The target was the chaperone protein FimC from the Klebsiella/Raoultella group, possibly a single domain of it: MHGDPESAWQQLKFKQAAHRLTVHNPTPYFVSFFTVAVGGKEITEPGMVGPFADKTWPAEGSGTVKWRAINDFGGITDYAQQ

The starting binder was an antibody Fv with heavy and light variable domains: VH: EVQLQESGPSLVKPSQTLSLTCSVTGDSVSGYAWSWIRKFPGNKLEYMGYILFPGSTVYHPSLKSRISITRDTSKNQYYLQLNSVTTEDTATYYCARGFVAYWGQGTSVTVSS VL: DIVLTQSPATLSVTPGDSVSLSCRASQSIYNALHWYQQKSHESPRLLIKYATHSMSGIPSRFSGSGSGTDFTLSINSVETEDFGMYFCQQAFNNVFTFGGGTKLEIK

The predicted pose of the binder on its target:
Amino acid sequence: MHGDPESAWQQLKFKQAAHRLTVHNPTPYFVSFFTVAVGGKEITEPGMVGPFADKTWPAEGSGTVKWRAINDFGGITDYAQQ
Amino acid sequence: EVQLQESGPSLVKPSQTLSLTCSVTGDSVSGYAWSWIRKFPGNKLEYMGYILFPGSTVYHPSLKSRISITRDTSKNQYYLQLNSVTTEDTATYYCARGFVAYWGQGTSVTVSS
Amino acid sequence: DIVLTQSPATLSVTPGDSVSLSCRASQSIYNALHWYQQKSHESPRLLIKYATHSMSGIPSRFSGSGSGTDFTLSINSVETEDFGMYFCQQAFNNVFTFGGGTKLEIK
């Protein structure tokens, strides 16, 4: 259940609905977002998702979700997608 | 190797604005998230907030009405502005890269009439 | 608000003693706890991340244990350079609160 904190951002689960994007964080680690986009349309100020929590944004795009996170030492990760 | 150095006034009068600079060498300020932390007399630490290089910020809720963190990528610096200071803002101020790891030297600020 | 309570506030010891410093969280933070050392006129230095992971260059006499709400920093055979302040910090949420610190001083 307790994954590596540096890989938590890769374990996020996204669900799309009309005009909404929801992320679930299945890890015990806080994940801060640098970017989140769906169908090439970026979410304004995506913020963060807490341990075991959901976060929902208004989102108008559909298709591939791409994101980057901020690691503990301030660095920005590569892209992940779903 | 990243190095961080705080600079600014050591004495500020109540009701004024405290302005501090963090100068970064070894890393580009645009490549990371950057923090401000302070240590009060009596050894209490407070995490004040951070900035991402596009400019978005997160602040400690108790400071949100008076704090501003900004950056200048051309100078490789980022800044703290704390408005309407009181003697309770007397502290050593640290800049840091990220949330946990690389702290600057610290700069002592006294708020006094 | 995640409150970290460090105990004792002051720990007076003779070099060579082994000691344990406590940090207790007001709610479970899993292993998202870091330990810092701060000596006089120095910046805080990260000793242990995520409760148990020692940072590169930290002497092996320092170790961390615990999870959930109860955490311990152990120093096996204290050396004179170890005297100073020790802080715990939670990284479970983005407020990143600190404990009140434990002062390790010579007896």
């Amino acid at each position: 259940m307790h994954g590596d904190p540096e890989s938590a951002w890769q374990q996020l689960k996204f669900k799309q609905a009309a005009h909404r994007l929801t992320v679930h964080n299945p890890t015990p680690y806080f994940v801060s977002f640098f970017t989140v986009a769906v169908g090439g349309k970026e979410i304004t100020e995506p913020g963060m998702v807490g341990p075991f929590a959901d976060k929902t944004w208004p989102a108008e795009g559909s298709g591939t979700v791409k994101w980057r996170a901020i690691n503990d030492f301030g660095g920005i990760t590569d892209y992940a997608q779903q | 190797e990243v190095q961080l150095q705080e600079s600014g006034p050591s004495l500020v009068k109540p009701s004024q604005t405290l302005s501090l600079t963090c100068s970064v060498t070894g890393d580009s300020v645009s490549g990371y998230a950057w923090s401000w932390i302070r240590k009060f007399p009596g050894n209490k630490l407070e995490y004040m907030g951070y900035i991402l290089f596009p400019g978005s910020t997160v602040y400690h809720p108790s400071l949100k009405s008076r704090i501003s963190i900004t950056r200048d990528t051309s100078k490789n610096q980022y800044y703290l502005q704390l408005n309407s200071v009181t003697t309770e803002d007397t502290a050593t101020y640290y800049c840091a890269r990220g949330f946990v790891a690389y702290w600057g030297q610290g700069t002592s600020v006294t708020v006094s009439s | 608000d995640i409150v970290l309570t460090q105990s004792p506030a002051t720990l007076s010891v003779t070099p060579g003693d082994s000691v344990s410093l406590s940090c207790r969280a007001s709610q479970s933070i899993y292993n998202a706890l870091h330990w810092y050392q701060q000596k006089s006129h120095e910046s805080p230095r990260l000793l242990i991340k995520y409760a148990t992971h020692s940072m590169s260059g930290i002497p092996s006499r320092f170790s961390g244990s615990g999870s959930g709400t109860d955490f311990t920093l152990s120093i096996n055979s204290v050396e004179t350079e170890d005297f100073g302040m020790y802080f715990c910090q939670q990284a479970f949420n983005n407020v990143f609160t600190f404990g009140g610190g434990t002062k390790l001083e010579i007896k």

The site consisted mostly of target loops. It included an aromatic stretch at Tyr29 and Phe30, a segment from Glu45 to Met48, and a loop running through Asp72, Phe73, Gly74 and Gly75, with Phe34 and Ile70 on strands nearby. At the start, the heavy chain gripped the Asp72–Gly75 loop, while the light chain covered target Pro28, Tyr29 and Phe30 and reached Pro5 and Glu6 in a helix.

All structures and effects here came from computational prediction, so real binding may differ. Residues are numbered sequentially along each chain, and antibody positions are marked heavy or light. Each step was compared with the reference, the best design up to that point.

Step 1 combined heavy Tyr32→Asn in CDR-H1 with light Phe92→Leu in CDR-L3, and predicted binding was weaker. The tyrosine had lain against target Gly74 and Gly75, and the phenylalanine against target Pro51. Glycine and proline offer good resting places for flat rings, and both rings were now gone. The variant could not be placed reliably on the target, and the two effects could not be separated.

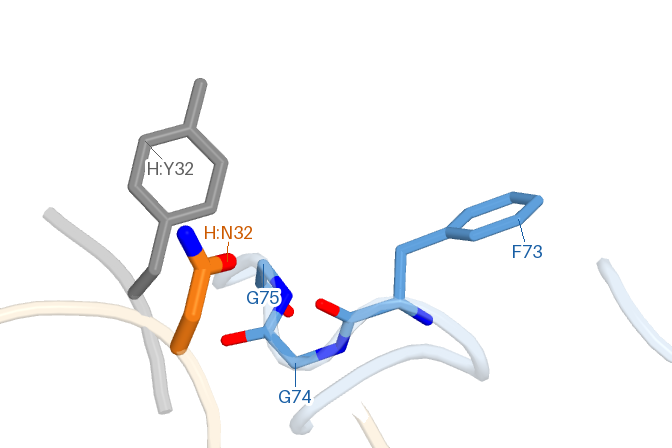
Heavy Tyr32→Asn beside target Phe73, Gly74 and Gly75, with the old side chain gray, the new one orange and target residues blue. Dashes in these pictures mark polar contacts in a single prediction; the text counts only contacts that most of the models share.

Step 2 paired heavy Tyr50→His in CDR-H2 with heavy Arg97→Tyr in CDR-H3. By the model, this variant was less likely to bind. Tyr50 had only grazed target Ser32, whereas Arg97 had hydrogen-bonded to the backbone of target Phe73. A rigid tyrosine may have been unable to stand in for that flexible donor, but the complex was too uncertain to tell.

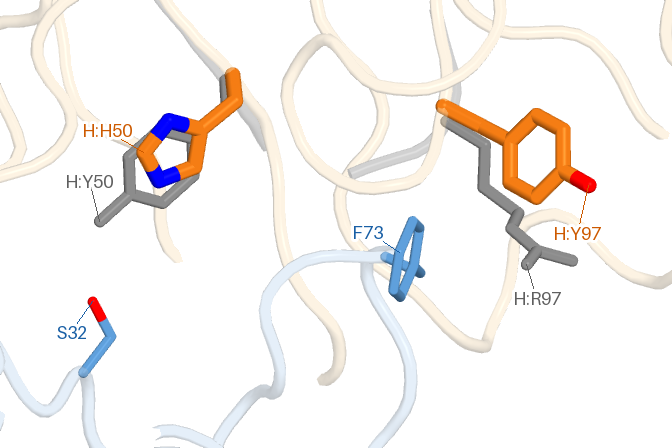
Heavy Arg97→Tyr and heavy Tyr50→His with target Ser32 and Phe73, the variant laid onto the earlier design's pose.

In step 3, heavy Tyr32→Asp and light Asn94→Asp in CDR-L3 made the modelled interaction much weaker. These positions had rested on the target's glycine pair and on its Phe30, respectively. No dependable binding mode emerged, perhaps because both substitutions put carboxylates, which are costly to strip of water, against uncharged surfaces.

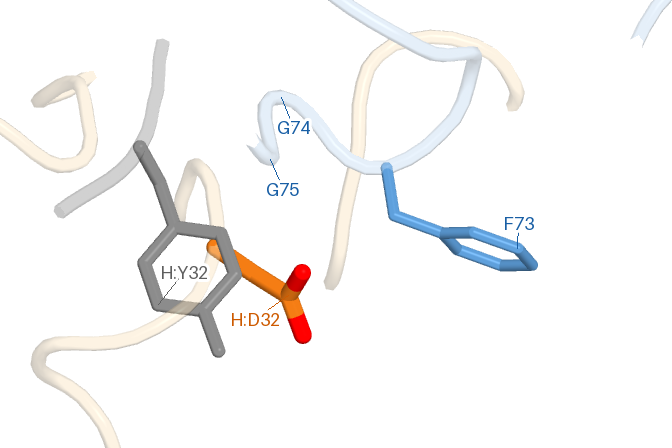
Heavy Tyr32→Asp near target Phe73, Gly74 and Gly75.

Step 4 made heavy Arg97→Leu alone, and the result was expected to be a weaker binder. Leucine's side chain could not supply the hydrogen bond to the target Phe73 backbone, and the antibody's placement became uncertain. In this background, the arginine apparently helped hold the complex together.

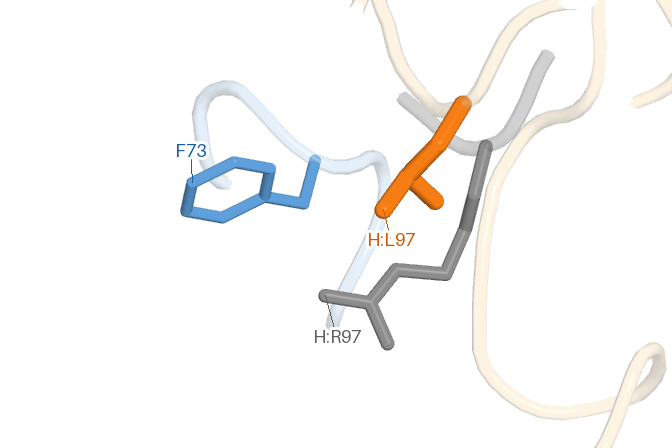
Heavy Arg97→Leu next to target Phe73.

Step 5 joined heavy Gly55→Ser in CDR-H2 with heavy Arg97→Leu, and predicted binding was stronger. Gly55 had made no consistent contact, but the serine hydroxyl hydrogen-bonded to target Glu45. Leu97 only brushed target Asp72, Phe73 and Gly74. Meanwhile, heavy Tyr32 gained packing on target Phe34 and Ile70 and took over the backbone hydrogen bond to Gly74 from heavy Ala33.

Since Leu97 alone had fared worse, the serine made the difference in this background, plausibly by supplying a new anchor. It was never tried with Arg97 in place. Both substitutions entered the reference.

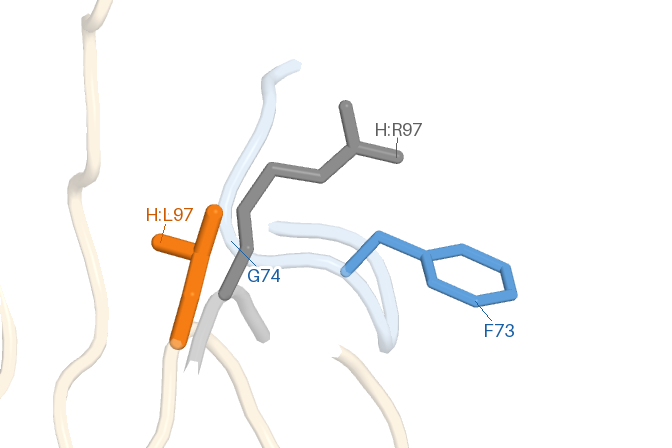
Heavy Arg97→Leu alongside target Phe73 and Gly74.

With heavy Pro54→Arg in CDR-H2, step 6 gave a variant much less likely to bind, by the model. The proline had packed against target Glu45. An arginine beside a glutamate might suggest a salt bridge, yet no convincing complex formed. Proline restricts the backbone, so it may have shaped the turn that presented heavy Ser55.

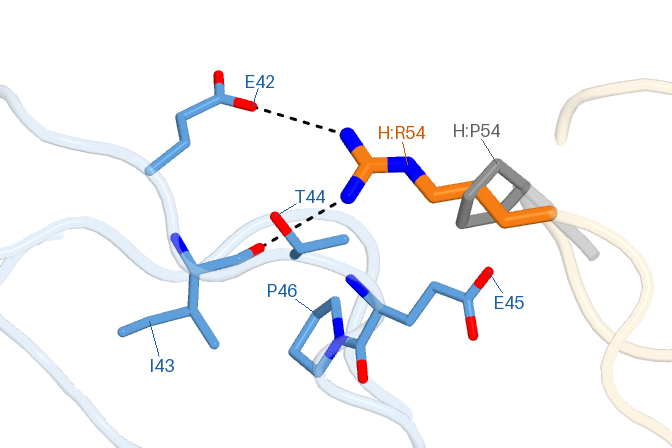
Heavy Pro54→Arg beside the target segment from Glu42 to Pro46, including Glu45.

Step 7 introduced heavy Ala101→Asn in CDR-H3, and the modelled interaction got weaker. Asparagine kept alanine's packing on target Phe73 and added a hydrogen bond to the backbone of target Asp72. However, heavy Tyr32 lost its contacts with target Phe34, Ile70 and the Gly74 backbone. The local gain seemed to cost a better fit elsewhere.

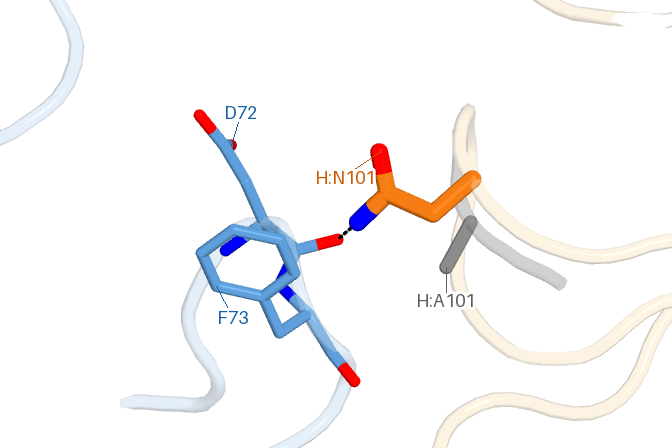
Heavy Ala101→Asn with target Asp72 and Phe73.

Heavy Gly98→Met, also in CDR-H3, was step 8, and predicted binding was far weaker. The glycine had sat just within reach of target Asp72, Phe73 and Gly74, and the methionine variant had no well-defined position on the target. Probably there was no room for a long side chain, or the loop needed glycine's backbone freedom.

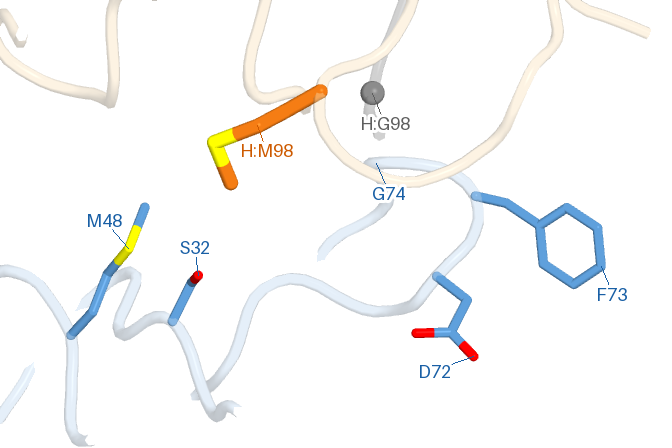
Heavy Gly98→Met among target Ser32, Met48, Asp72, Phe73 and Gly74.

Step 9, heavy Tyr50→Phe, produced a design expected to be a stronger binder. The tyrosine had by then come to pack on target Met48, and phenylalanine did the same. Removing the hydroxyl may have suited this nonpolar neighbor. Elsewhere, light Asn94 regained contact with target Phe30, while heavy Phe99 lost it and light Asn31 let go of target Tyr29, so the contacts alone did not explain the gain. Phe50 was carried forward.

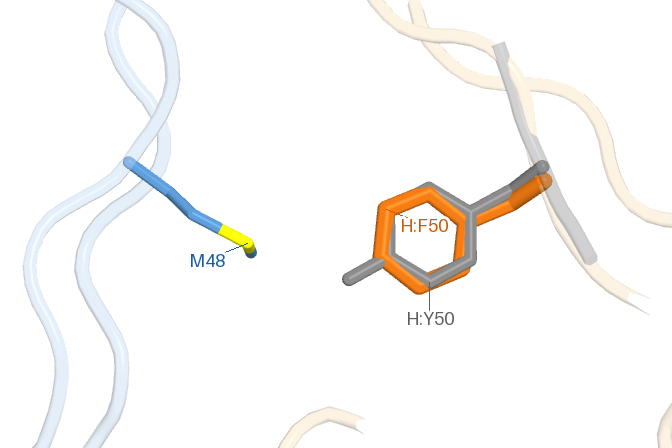
Heavy Tyr50→Phe against target Met48.

Step 10 brought together heavy Ser55→His and light Phe92→Trp, and the modelled interaction got much weaker. Histidine lost serine's hydrogen bond and hardly reached target Glu45. Tryptophan kept the packing on target Pro28 and Pro51 and extended it to Phe52. Light Asn31 recovered its hydrogen bond to target Tyr29 and light Asn94 reached target Met48, but heavy Tyr32 lost its hold on Phe34, Ile70 and Gly74. The missing serine bond was a plausible cause, though neither substitution was tested alone.

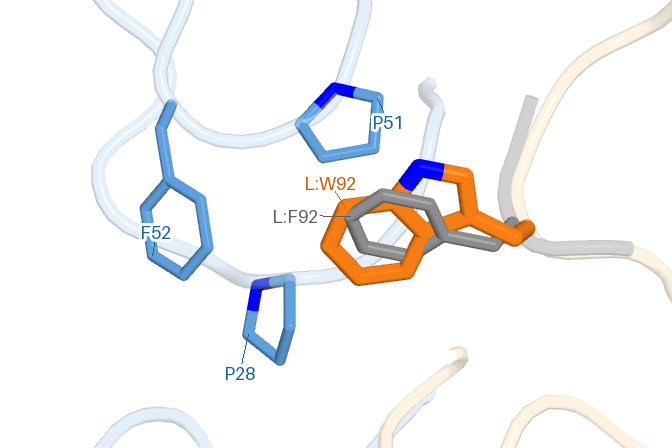
Light Phe92→Trp with target Pro28, Pro51 and Phe52.

In step 11, heavy Tyr32→Asp by itself left the antibody far less likely to bind, by the model. Tyrosine had packed on target Phe34, Ile70, Gly75 and Ile76 and made a backbone hydrogen bond with Gly74. Aspartate only skimmed Ile70, Gly74 and Ile76, and renewed contact between light Asn31 and target Tyr29 did not compensate. A short, charged side chain apparently could not fill this hydrophobic patch, in keeping with steps 1 and 3.

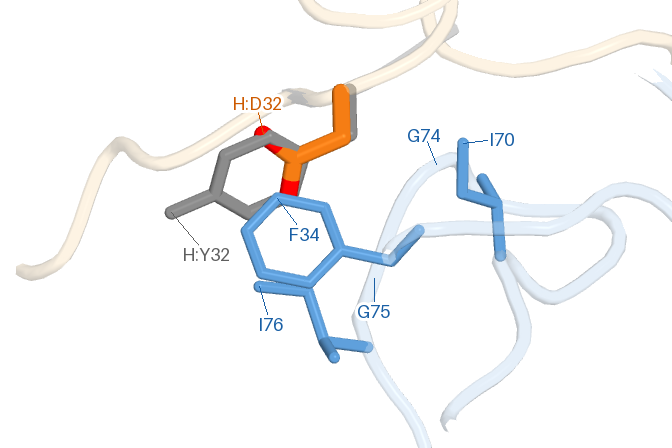
Heavy Tyr32→Asp facing target Phe34, Ile70, Gly74, Gly75 and Ile76.

Step 12 made the framework substitution light Lys49→Leu, and predicted binding was about the same. A salt bridge with target Glu6 gave way to packing on target Phe73. The two interactions may have been of similar worth, and the reference kept its lysine.

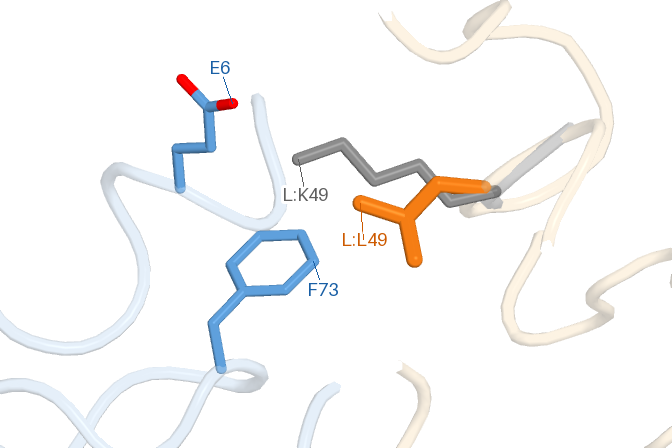
Light Lys49→Leu with target Glu6 and Phe73.

Step 13 combined heavy Phe50→Val with light Tyr50→Ile in CDR-L2, giving what was expected to be a much weaker binder. The heavy ring had covered target Met48, while the light ring had packed on target Pro5, Tyr29 and Asp72 and hydrogen-bonded to Asp72. The shorter, branched replacements probably left gaps, and isoleucine had no hydroxyl to offer. The predicted complex was unreliable, and each substitution's share remained unknown.

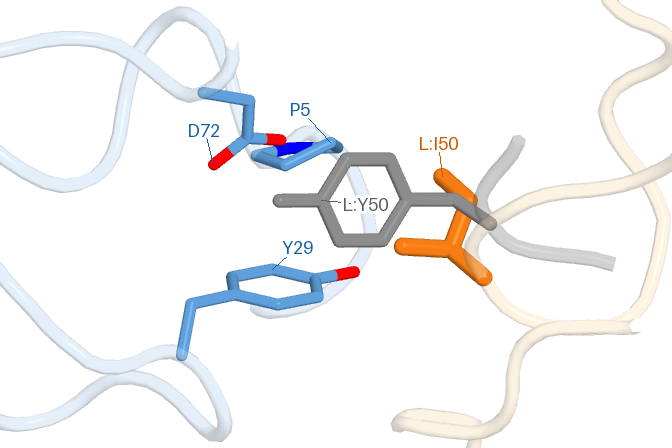
Light Tyr50→Ile near target Pro5, Tyr29 and Asp72.

Step 14 was heavy Phe53→Trp in CDR-H2, for which predicted binding was weaker. Either ring packed on target Phe34. With tryptophan, heavy Tyr32 lost Phe34, Ile70 and its backbone bond to Gly74, and merely packed on that glycine. Heavy Leu97 gained packing on Gly74 and heavy Phe99 on target Ser32, but the larger ring appeared to have nudged Tyr32 out of a better position.

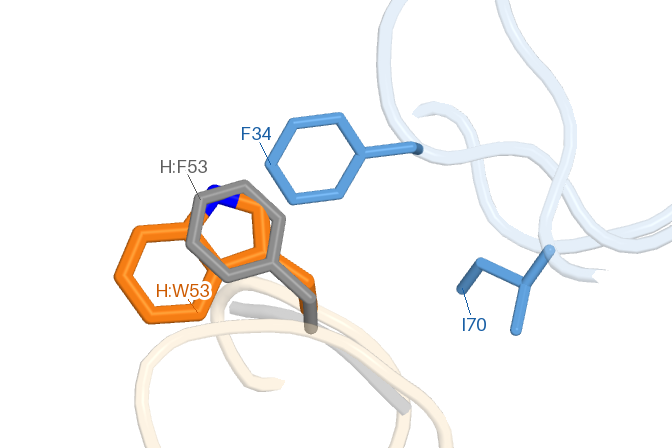
Heavy Phe53→Trp beside target Phe34 and Ile70.

After light Asn94→Pro in step 15, the modelled interaction got stronger. Asparagine had packed on target Phe30, and proline covered both Phe30 and Met48. Heavy Phe99 also returned to Phe30, and light Asn31 regained its packing and hydrogen bond with target Tyr29. Proline's nonpolar ring probably matched this surface better than an amide and may have steadied CDR-L3. It joined the reference.

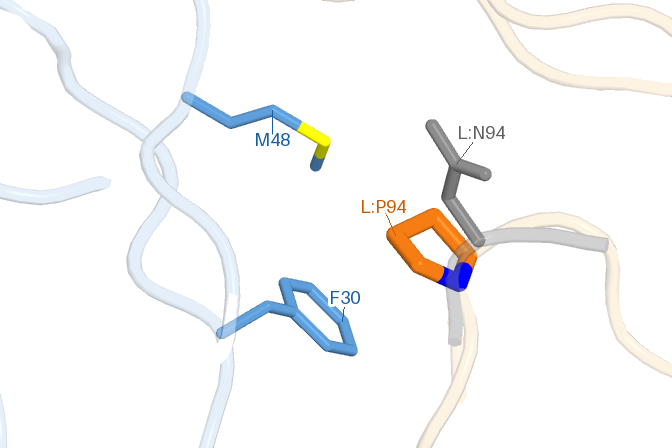
Light Asn94→Pro against target Phe30 and Met48.

Step 16 tried light Phe92→Leu alone, and the variant was less likely to bind, by the model. Leucine still packed on target Pro28 and Pro51, though perhaps less snugly than a flat ring. Heavy Ser56 also lost a backbone hydrogen bond to target Glu45, a change with no obvious local explanation. Phe92 stayed.

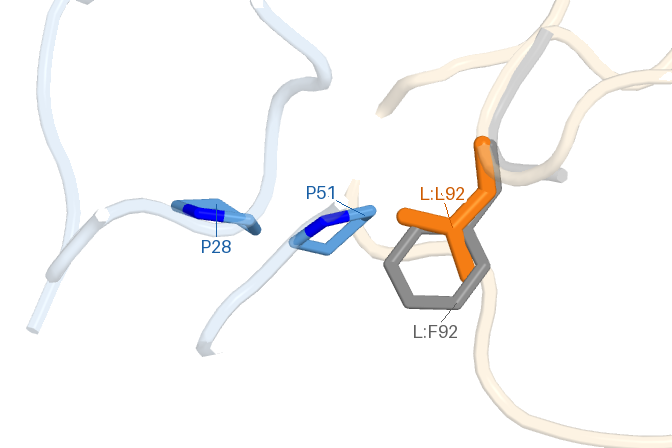
Light Phe92→Leu with target Pro28 and Pro51.

The best design overall came from step 15 and carried heavy Tyr50→Phe, Gly55→Ser and Arg97→Leu together with light Asn94→Pro. It had a confidently modelled interface and was expected to be a much stronger binder than the starting antibody.

Its sequence was: VH: EVQLQESGPSLVKPSQTLSLTCSVTGDSVSGYAWSWIRKFPGNKLEYMGFILFPSSTVYHPSLKSRISITRDTSKNQYYLQLNSVTTEDTATYYCALGFVAYWGQGTSVTVSS VL: DIVLTQSPATLSVTPGDSVSLSCRASQSIYNALHWYQQKSHESPRLLIKYATHSMSGIPSRFSGSGSGTDFTLSINSVETEDFGMYFCQQAFNPVFTFGGGTKLEIK

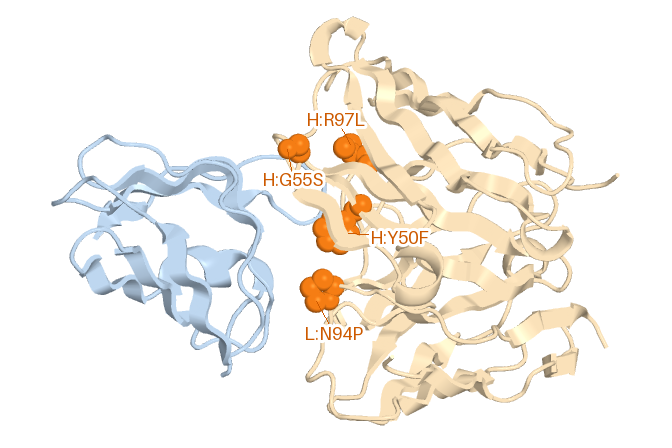
The whole final complex, with the target pale blue, the binder pale orange and the side chains that differ from the start as orange spheres.

Against this target, the predictions favored an aromatic side chain at heavy Tyr32, spanning target Phe34 and Ile70 while its backbone bonded to Gly74. Several weaker variants had disturbed that arrangement from elsewhere. Target Glu45 was well served by small hydroxyl donors at heavy Ser55 and Ser56, next to heavy Pro54. Target Phe30 and Met48 suited nonpolar rings, supplied by heavy Phe50 and light Pro94, and light Phe92 was preferred to leucine over target Pro28 and Pro51. Heavy Phe99 and Val100 and light Tyr50 held the region around target Asp72, although none was varied alone, while light position 49 accepted either lysine or leucine.

The predictions disfavored a small, charged residue at heavy 32, added bulk at heavy 53 or 98, arginine at heavy 54 and asparagine at heavy 101. Giving up heavy Arg97 was favorable only when heavy Ser55 came with it. Across the site, a new contact was no advantage when it came at the expense of the existing anchors.